Designing a nanobody against a GspH/FimT family protein

A loop phenylalanine, flanked by charged residues, was the most distinctive feature of the site on this target, a GspH/FimT family protein from Pseudomonas aeruginosa. All structures here were modelled, so every effect on binding is a prediction and not a measurement.

Target sequence: MSRATRDSLTSHLMAARASSIQNGVIIEVCGSGDGSTCSEEWHLGWFSRNDRSQQILARHENTSRTDIHWRGFDKRLRYLPNGTSPTGNGRFFECKDDRIEWQLVLNRQGRLRVAGKSENKKLSYLCSRR

Starting nanobody: QVQLVESGGALVQPGGSLRLSCAASGFTYPIDVPRWYRQAPGKEREWVAGMDVILNATSYEDSVKGRFTISRDDARNTVYLQMNSLKPEDTAVYYCNVLGPGSYWGQGTQVTVSS

Predicted complex (target, then binder):
């Protein structure tokens, strides 16, 4: 379940970045409970849209309600036409029982990587914040 | 419990400088991603700057890059925004934002750049 959700998010982000490059537009990715309102509620789902036209490119409902968080420079992840992201230093992570199950770490170049077990353990305090 | 208080906003002439402060209290964990936003009249709130303390990285919106600097003083649990070479388009209410169990915001501080 967790890996399926991580893989869906990874694919969504890669597709959003590819679209920004291919179409020369800014693509935003937001957490959302309704698939159209930009929020920080990634545990409910996410969507991507063209920043200027507001056209929705794709939606994902997180039906498993995995506890996903984004910690980055802005609530929105934005991909610029050159594939970079000014809000791109950050991480997505899933919390389960006060521990990180997985992390996707993003950089300003628009690239992402899956964090290893040691990095997940080191940062699990992010799941214990109350 | 958690409280953010911005200060330092003022009326200043173009080309001037201001330093905004965001004093944080009530946090039981380190502030790891402090952010600054601003909202001009009639516009939506927009991201200005962010700091990732874990990665020791900063990033800025293009229009302020090179003019604004985000920083943090751990001893005072305070986040700063140094704003140099201010322009009329920088006129806005500036908000501090931090993440914890939720997203926490200050009340805002008014910056007005006018001759």
């Amino acid at each position: 379940m967790s890996r399926a959700t991580r893989d869906s998010l990874t694919s969504h982000l890669m597709a959003a970045r590819a679209s920004s490059i291919q179409n020369g537009v800014i693509i935003e990715v937001c957490g959302s409970g309704d698939g159209s309102t930009c929020s920080e509620e990634w545990h409910l789902g996410w969507f991507s849209r063209n920043d200027r036209s507001q056209q929705i490119l794709a939606r994902h409902e997180n039906t498993s309600r995995t506890d996903i968080h984004w910690r980055g420079f802005d609530k929105r992840l934005r991909y610029l036409p050159n594939g970079t992201s000014p809000t791109g230093n950050g991480r997505f992570f899933e919390c389960k029982d006060d521990r990180i199950e997985w992390q996707l770490v993003l950089n300003r170049q628009g690239r992402l990587r899956v964090a290893g077990k040691s990095e997940n353990k080191k940062l699990s305090y992010l799941c214990s914040r109350r | 419990q958690v409280q953010l208080v911005e200060s330092g906003g003022a009326l200043v002439q173009p080309g001037g400088s201001l330093r905004l402060s965001c004093a944080a209290s009530g946090f039981t964990y380190p502030i790891d991603v402090p952010r600054w936003y601003r909202q001009a009249p009639g516009k939506e709130r927009e991201w200005v700057a962010g700091m990732d303390v874990i990665l020791n990285a900063t990033s800025y919106e293009d229009s302020v890059k090179g003019r604004f600097t985000i920083s943090r003083d751990d001893a005072r649990n305070t986040v700063y925004l140094q704003m140099n070479s201010l322009k009329p388009e920088d006129t806005a209410v500036y908000y501090c934002n931090v993440l914890g169990p939720g997203s926490y915001w200050g009340q805002g501080t008014q910056v007005t750049v006018s001759s």

Numbering ran sequentially along each chain, without an antibody scheme. At the start, the phenylalanine, target F73, lay against binder R35, W47, D52 and S59. Each step made one swap in the running best, which was replaced only when the prediction improved.

Step 1. Swapping R to F at position 35, in CDR1, greatly reduced predicted binding. The arginine had formed a salt bridge with target E40, hydrogen-bonded to the backbone of target G72 and F73, and rested against F73 and D74. A phenyl ring has neither the charge nor the hydrogen-bond donors, which probably explains why the variant could not be placed reliably.

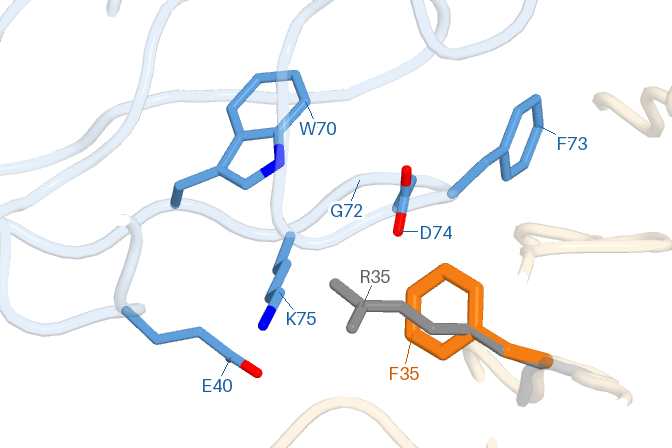
R to F at position 35, overlaid on the earlier pose near target E40, G72, F73 and D74, with the old side chain gray, the new one orange and target residues blue. In every panel, a dashed line is a polar contact in that particular model; the text follows the consensus of the predictions, so the two can differ.

Step 2. I to L at position 54, in CDR2, gave a better predicted binder and became the running best. Isoleucine had touched target L123, whereas leucine also reached target R71. Binder D52 gained a salt bridge to R71, and binder P30 lost its backbone hydrogen bond to target R129. Branching farther from the backbone may have fitted this surface better.

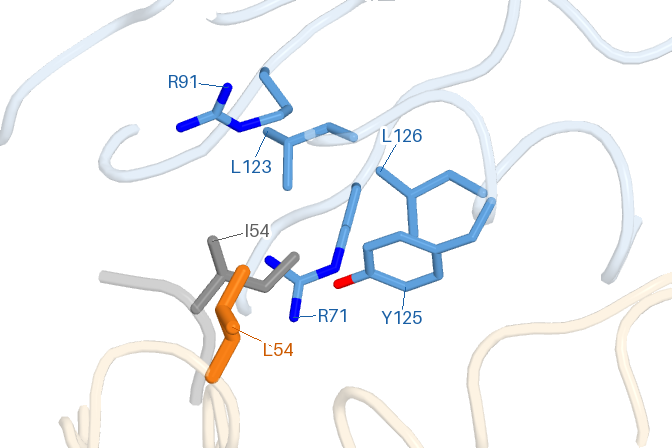
I to L at position 54, with target R71, L123 and Y125.

Step 3. With A to S at position 57, in CDR2, predicted binding was essentially unchanged. Both side chains only grazed target F73, and the added hydroxyl found no evident partner. Alanine stayed.

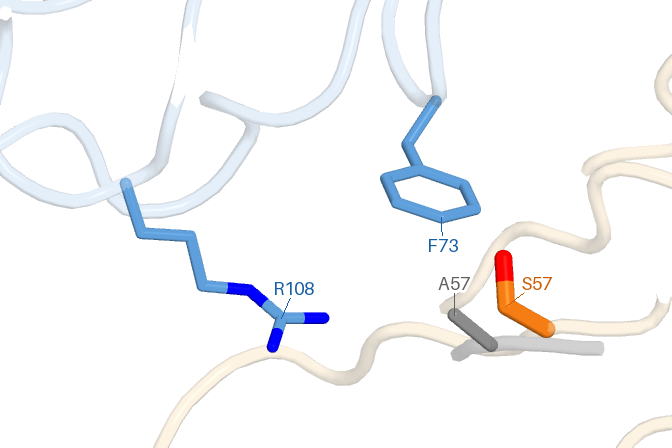
A to S at position 57, with target F73 and R108.

Step 4. D to L at position 52, in CDR2, improved predicted binding and was kept. The aspartate's salt bridge to target R71 disappeared, but leucine lay against target G72 as well as F73, and binder A57 settled onto F73. A nonpolar neighbour apparently suited the ring better than a carboxylate, which is costly to shield from water.

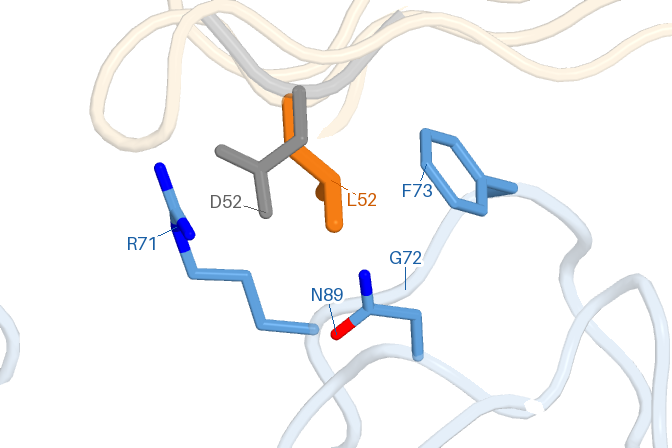
D to L at position 52, with target R71, G72 and F73.

Step 5. R to V at position 35 made a far poorer predicted binder. Valine was too short and nonpolar to reproduce the arginine's bonds to target E40 and the backbone from G72 to D74. No dependable binding arrangement emerged, plausibly for that reason.

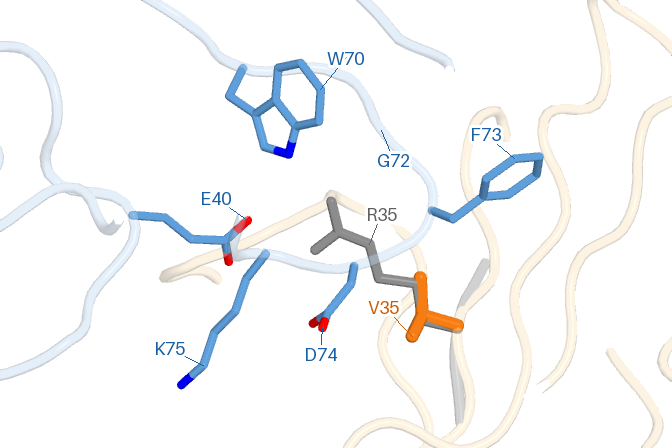
R to V at position 35, overlaid on the earlier pose near target E40, G72, F73 and D74.

Step 6. After L to E at position 55, in CDR2, the design was expected to be a stronger binder, and the swap was carried forward. Leucine had merely brushed target N89, while glutamate formed a salt bridge with target R71, the likely source of the gain. Elsewhere, binder P101 met target R129 and binder L99 eased away from R71.

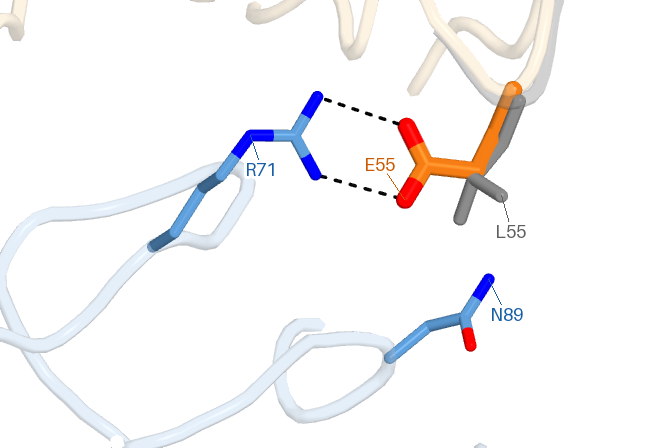
L to E at position 55, with target R71 and N89.

Step 7. Predicted binding was sharply reduced by D to Y at position 32, in CDR1. This aspartate, originally paired with target R129, formed a salt bridge with target R71 in the running best. Tyrosine removed the charge and added bulk, either of which could have left the modelled complex so uncertain.

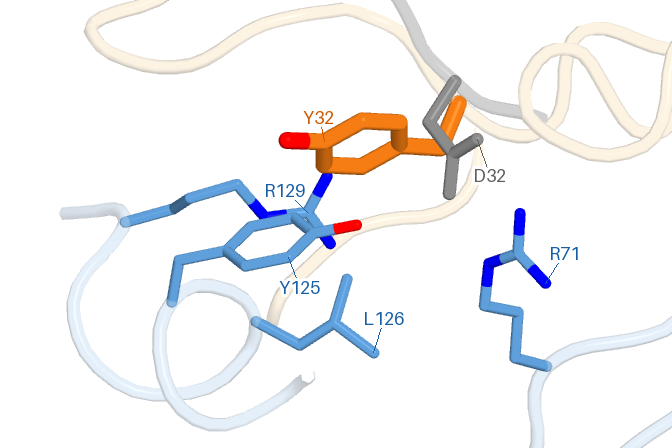
D to Y at position 32, overlaid on the earlier pose near target R71, Y125 and R129.

Step 8. L to M at position 52 left predicted binding about level. Methionine covered target G72 and F73 as leucine had, and binder L99 regained contact with target R71. Either nonpolar chain seemed adequate, and leucine remained.

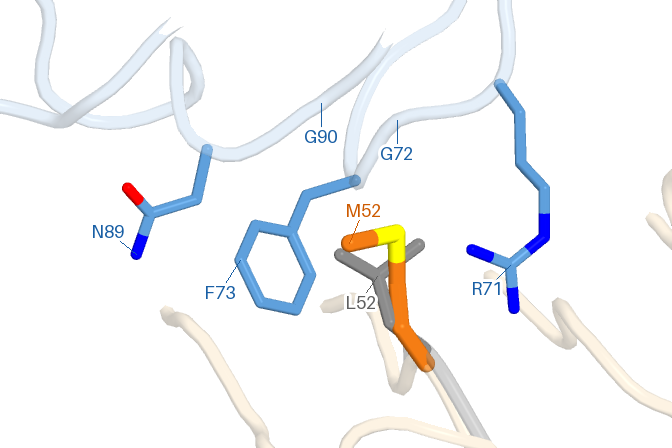
L to M at position 52, with target G72, F73 and N89.

Step 9. E to Q at position 55 produced a poorer predicted binder. Glutamine lost the salt bridge to target R71 and only skimmed target N89 and R91. Binder Y29 also lost contact with target R129, and new contacts by binder R35, L52 and L99 did not compensate. Because E and Q are nearly the same size, the comparison pointed to charge as the useful property.

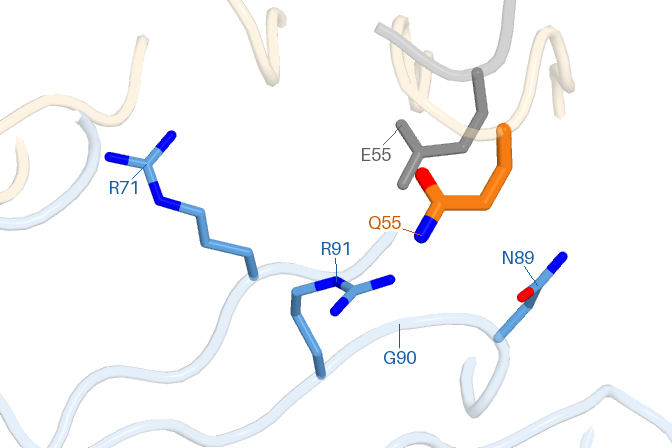
E to Q at position 55, with target R71, N89 and R91.

Step 10. The variant with L to W at position 54 was expected to be a weaker binder. Leucine had by then been lying against target R71 and Y125, and tryptophan exchanged Y125 for target R91. Binder D32 and E55 both lost their salt bridges to R71, with D32 turning to target R129 and binder P101 leaving it. The large ring probably disturbed the charge pairing around R71.

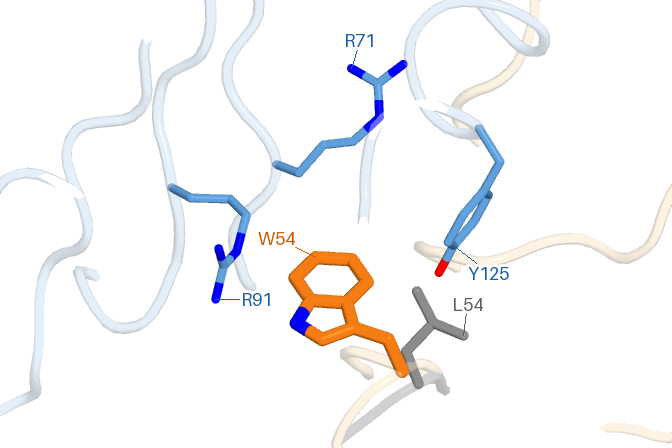
L to W at position 54, with target R71, R91 and Y125.

Step 11. D to W at position 32 reduced predicted binding by a large margin. Where aspartate had paired with target R71, tryptophan held no consistent contact. The nanobody shifted, and its Y29 and P101 came away from target R129. As with tyrosine, a bulky neutral ring seemed unable to stand in for a small acid.

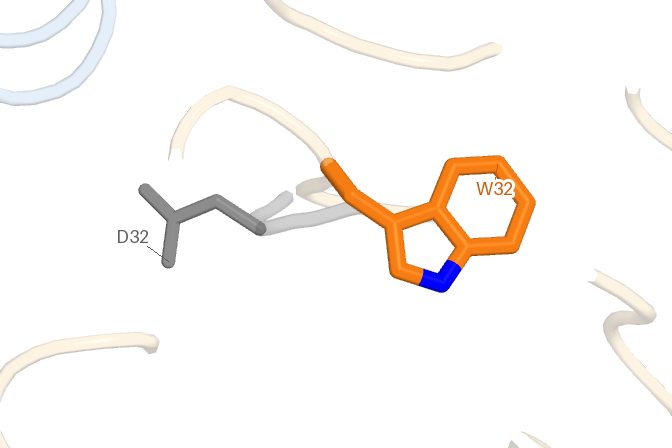
D to W at position 32, with the old binder overlaid on the new pose and no target residue near enough to draw.

Step 12. G to S at position 100, in CDR3, made no appreciable difference to predicted binding. Glycine's faint contact with target R129 vanished, while binder L99 moved against target R71. The position seemed peripheral, and glycine was retained.

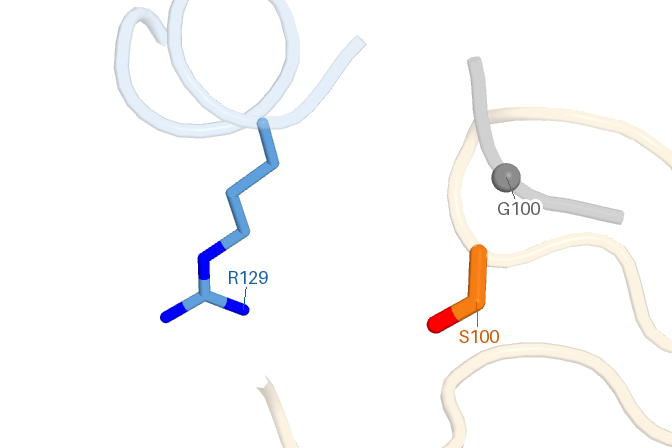
G to S at position 100, with target R129.

Step 13. With S to Y at position 103, in CDR3, predicted binding was reduced. Serine had hydrogen-bonded to target E40, but tyrosine simply leaned on it. Losing that bond apparently outweighed the new contacts of binder L52 with target N89 and binder L99 with target R71.

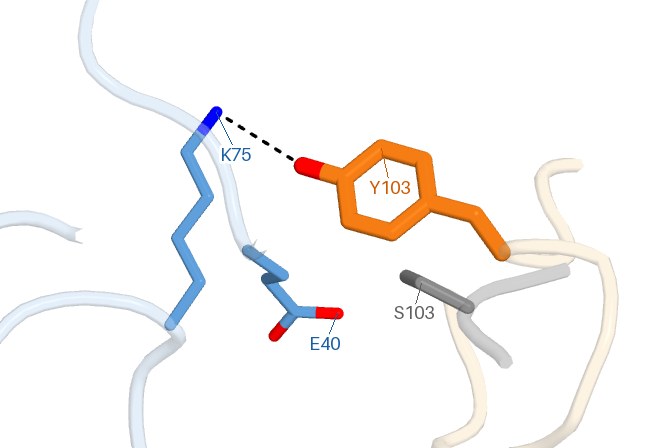
S to Y at position 103, with target E40 and K75.

Step 14. M to L at position 51, in CDR2, left predicted binding much the same and was not adopted. Each residue made only glancing contact with target F73, so there was probably little to gain or lose.

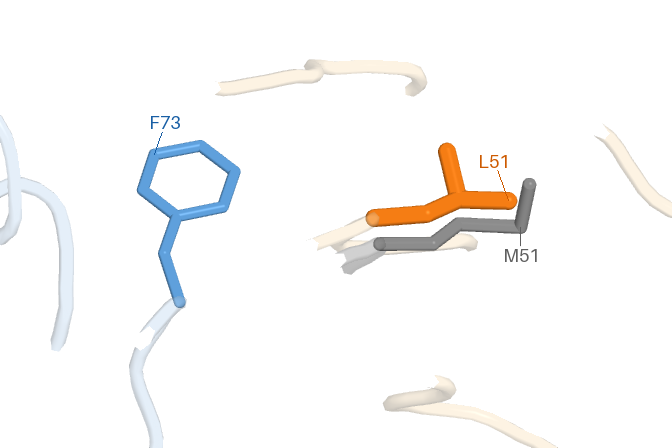
M to L at position 51, with target F73.

Step 15. R to F at position 35, repeated in the current running best, again gave a far poorer predicted binder. Without the arginine's bonds to target E40 and the G72 and F73 backbone, the complex had no trustworthy geometry. The improvements in CDR2 evidently could not cover that loss.

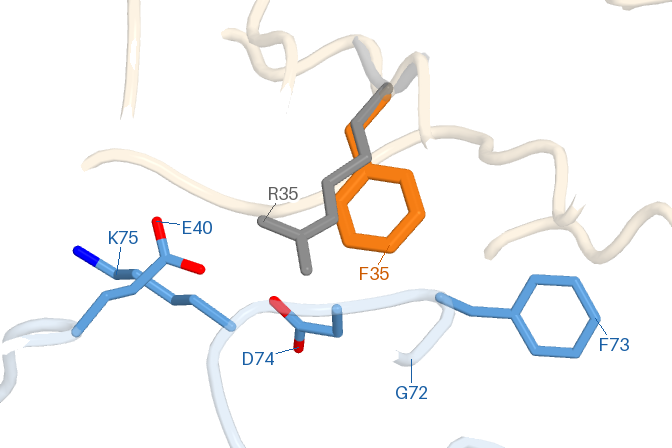
R to F at position 35, overlaid on the earlier pose near target E40, G72, F73 and D74.

Step 16. Predicted binding was effectively unchanged by L to H at position 99, in CDR3, so leucine stayed. It had sat loosely beside target E40, W70, R71 and G72, whereas histidine hydrogen-bonded to E40 and the W70 backbone. Binder S59 also bonded to the backbone of target P86, and binder P101 met target H69. These added contacts did not explain the flat result.

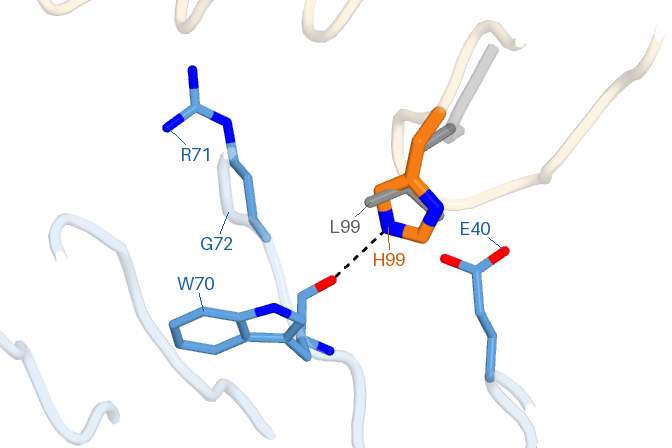
L to H at position 99, with target E40, W70, R71 and G72.

Step 17. R to E at position 35 was expected to make a much weaker binder. Glutamate could not donate the arginine's hydrogen bonds to the target backbone, and it would have put negative charge near target E40 and D74. No reliable placement was found. Since neutral replacements had also fared badly, losing arginine was probably damaging even without repulsion.

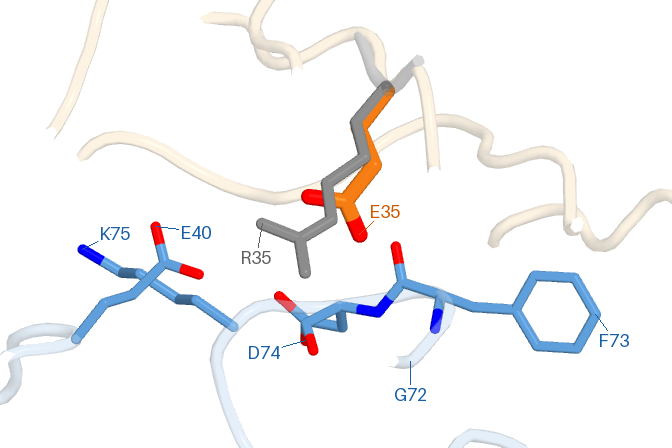
R to E at position 35, overlaid on the earlier pose near target E40, G72, F73 and D74.

The overall best design was the one reached in step 6, combining I to L at position 54, D to L at position 52 and L to E at position 55. It was a far better predicted binder than the start, and its interface was modelled with confidence.

Final nanobody: QVQLVESGGALVQPGGSLRLSCAASGFTYPIDVPRWYRQAPGKEREWVAGMLVLENATSYEDSVKGRFTISRDDARNTVYLQMNSLKPEDTAVYYCNVLGPGSYWGQGTQVTVSS

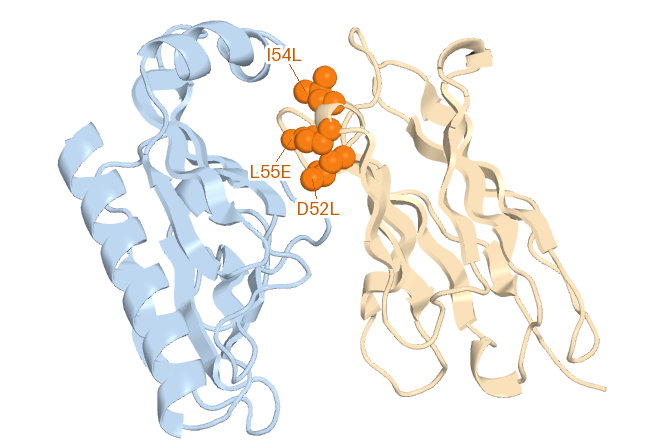
The whole final complex, with the target pale blue, the binder pale orange and the changed side chains L52, L54 and E55 as orange spheres.

Above all, the predictions favored arginine at binder position 35, linking target E40 to the backbone of the F73 loop. Around target R71 they favored acidic residues at binder positions 32 and 55, with leucine at 54. Beside target F73 they preferred a nonpolar chain, leucine or methionine, at binder position 52, and beside target E40 a small hydrogen-bonding serine at 103. The binder's framework residues Y37 and W47 also held the loop, but were never varied.

The swaps tried at binder positions 51, 57, 99 and 100 made little predicted difference. The changes to avoid, on these predictions, were replacing R35, removing the charge at 55, and putting large aromatic rings at 32, 54 or 103.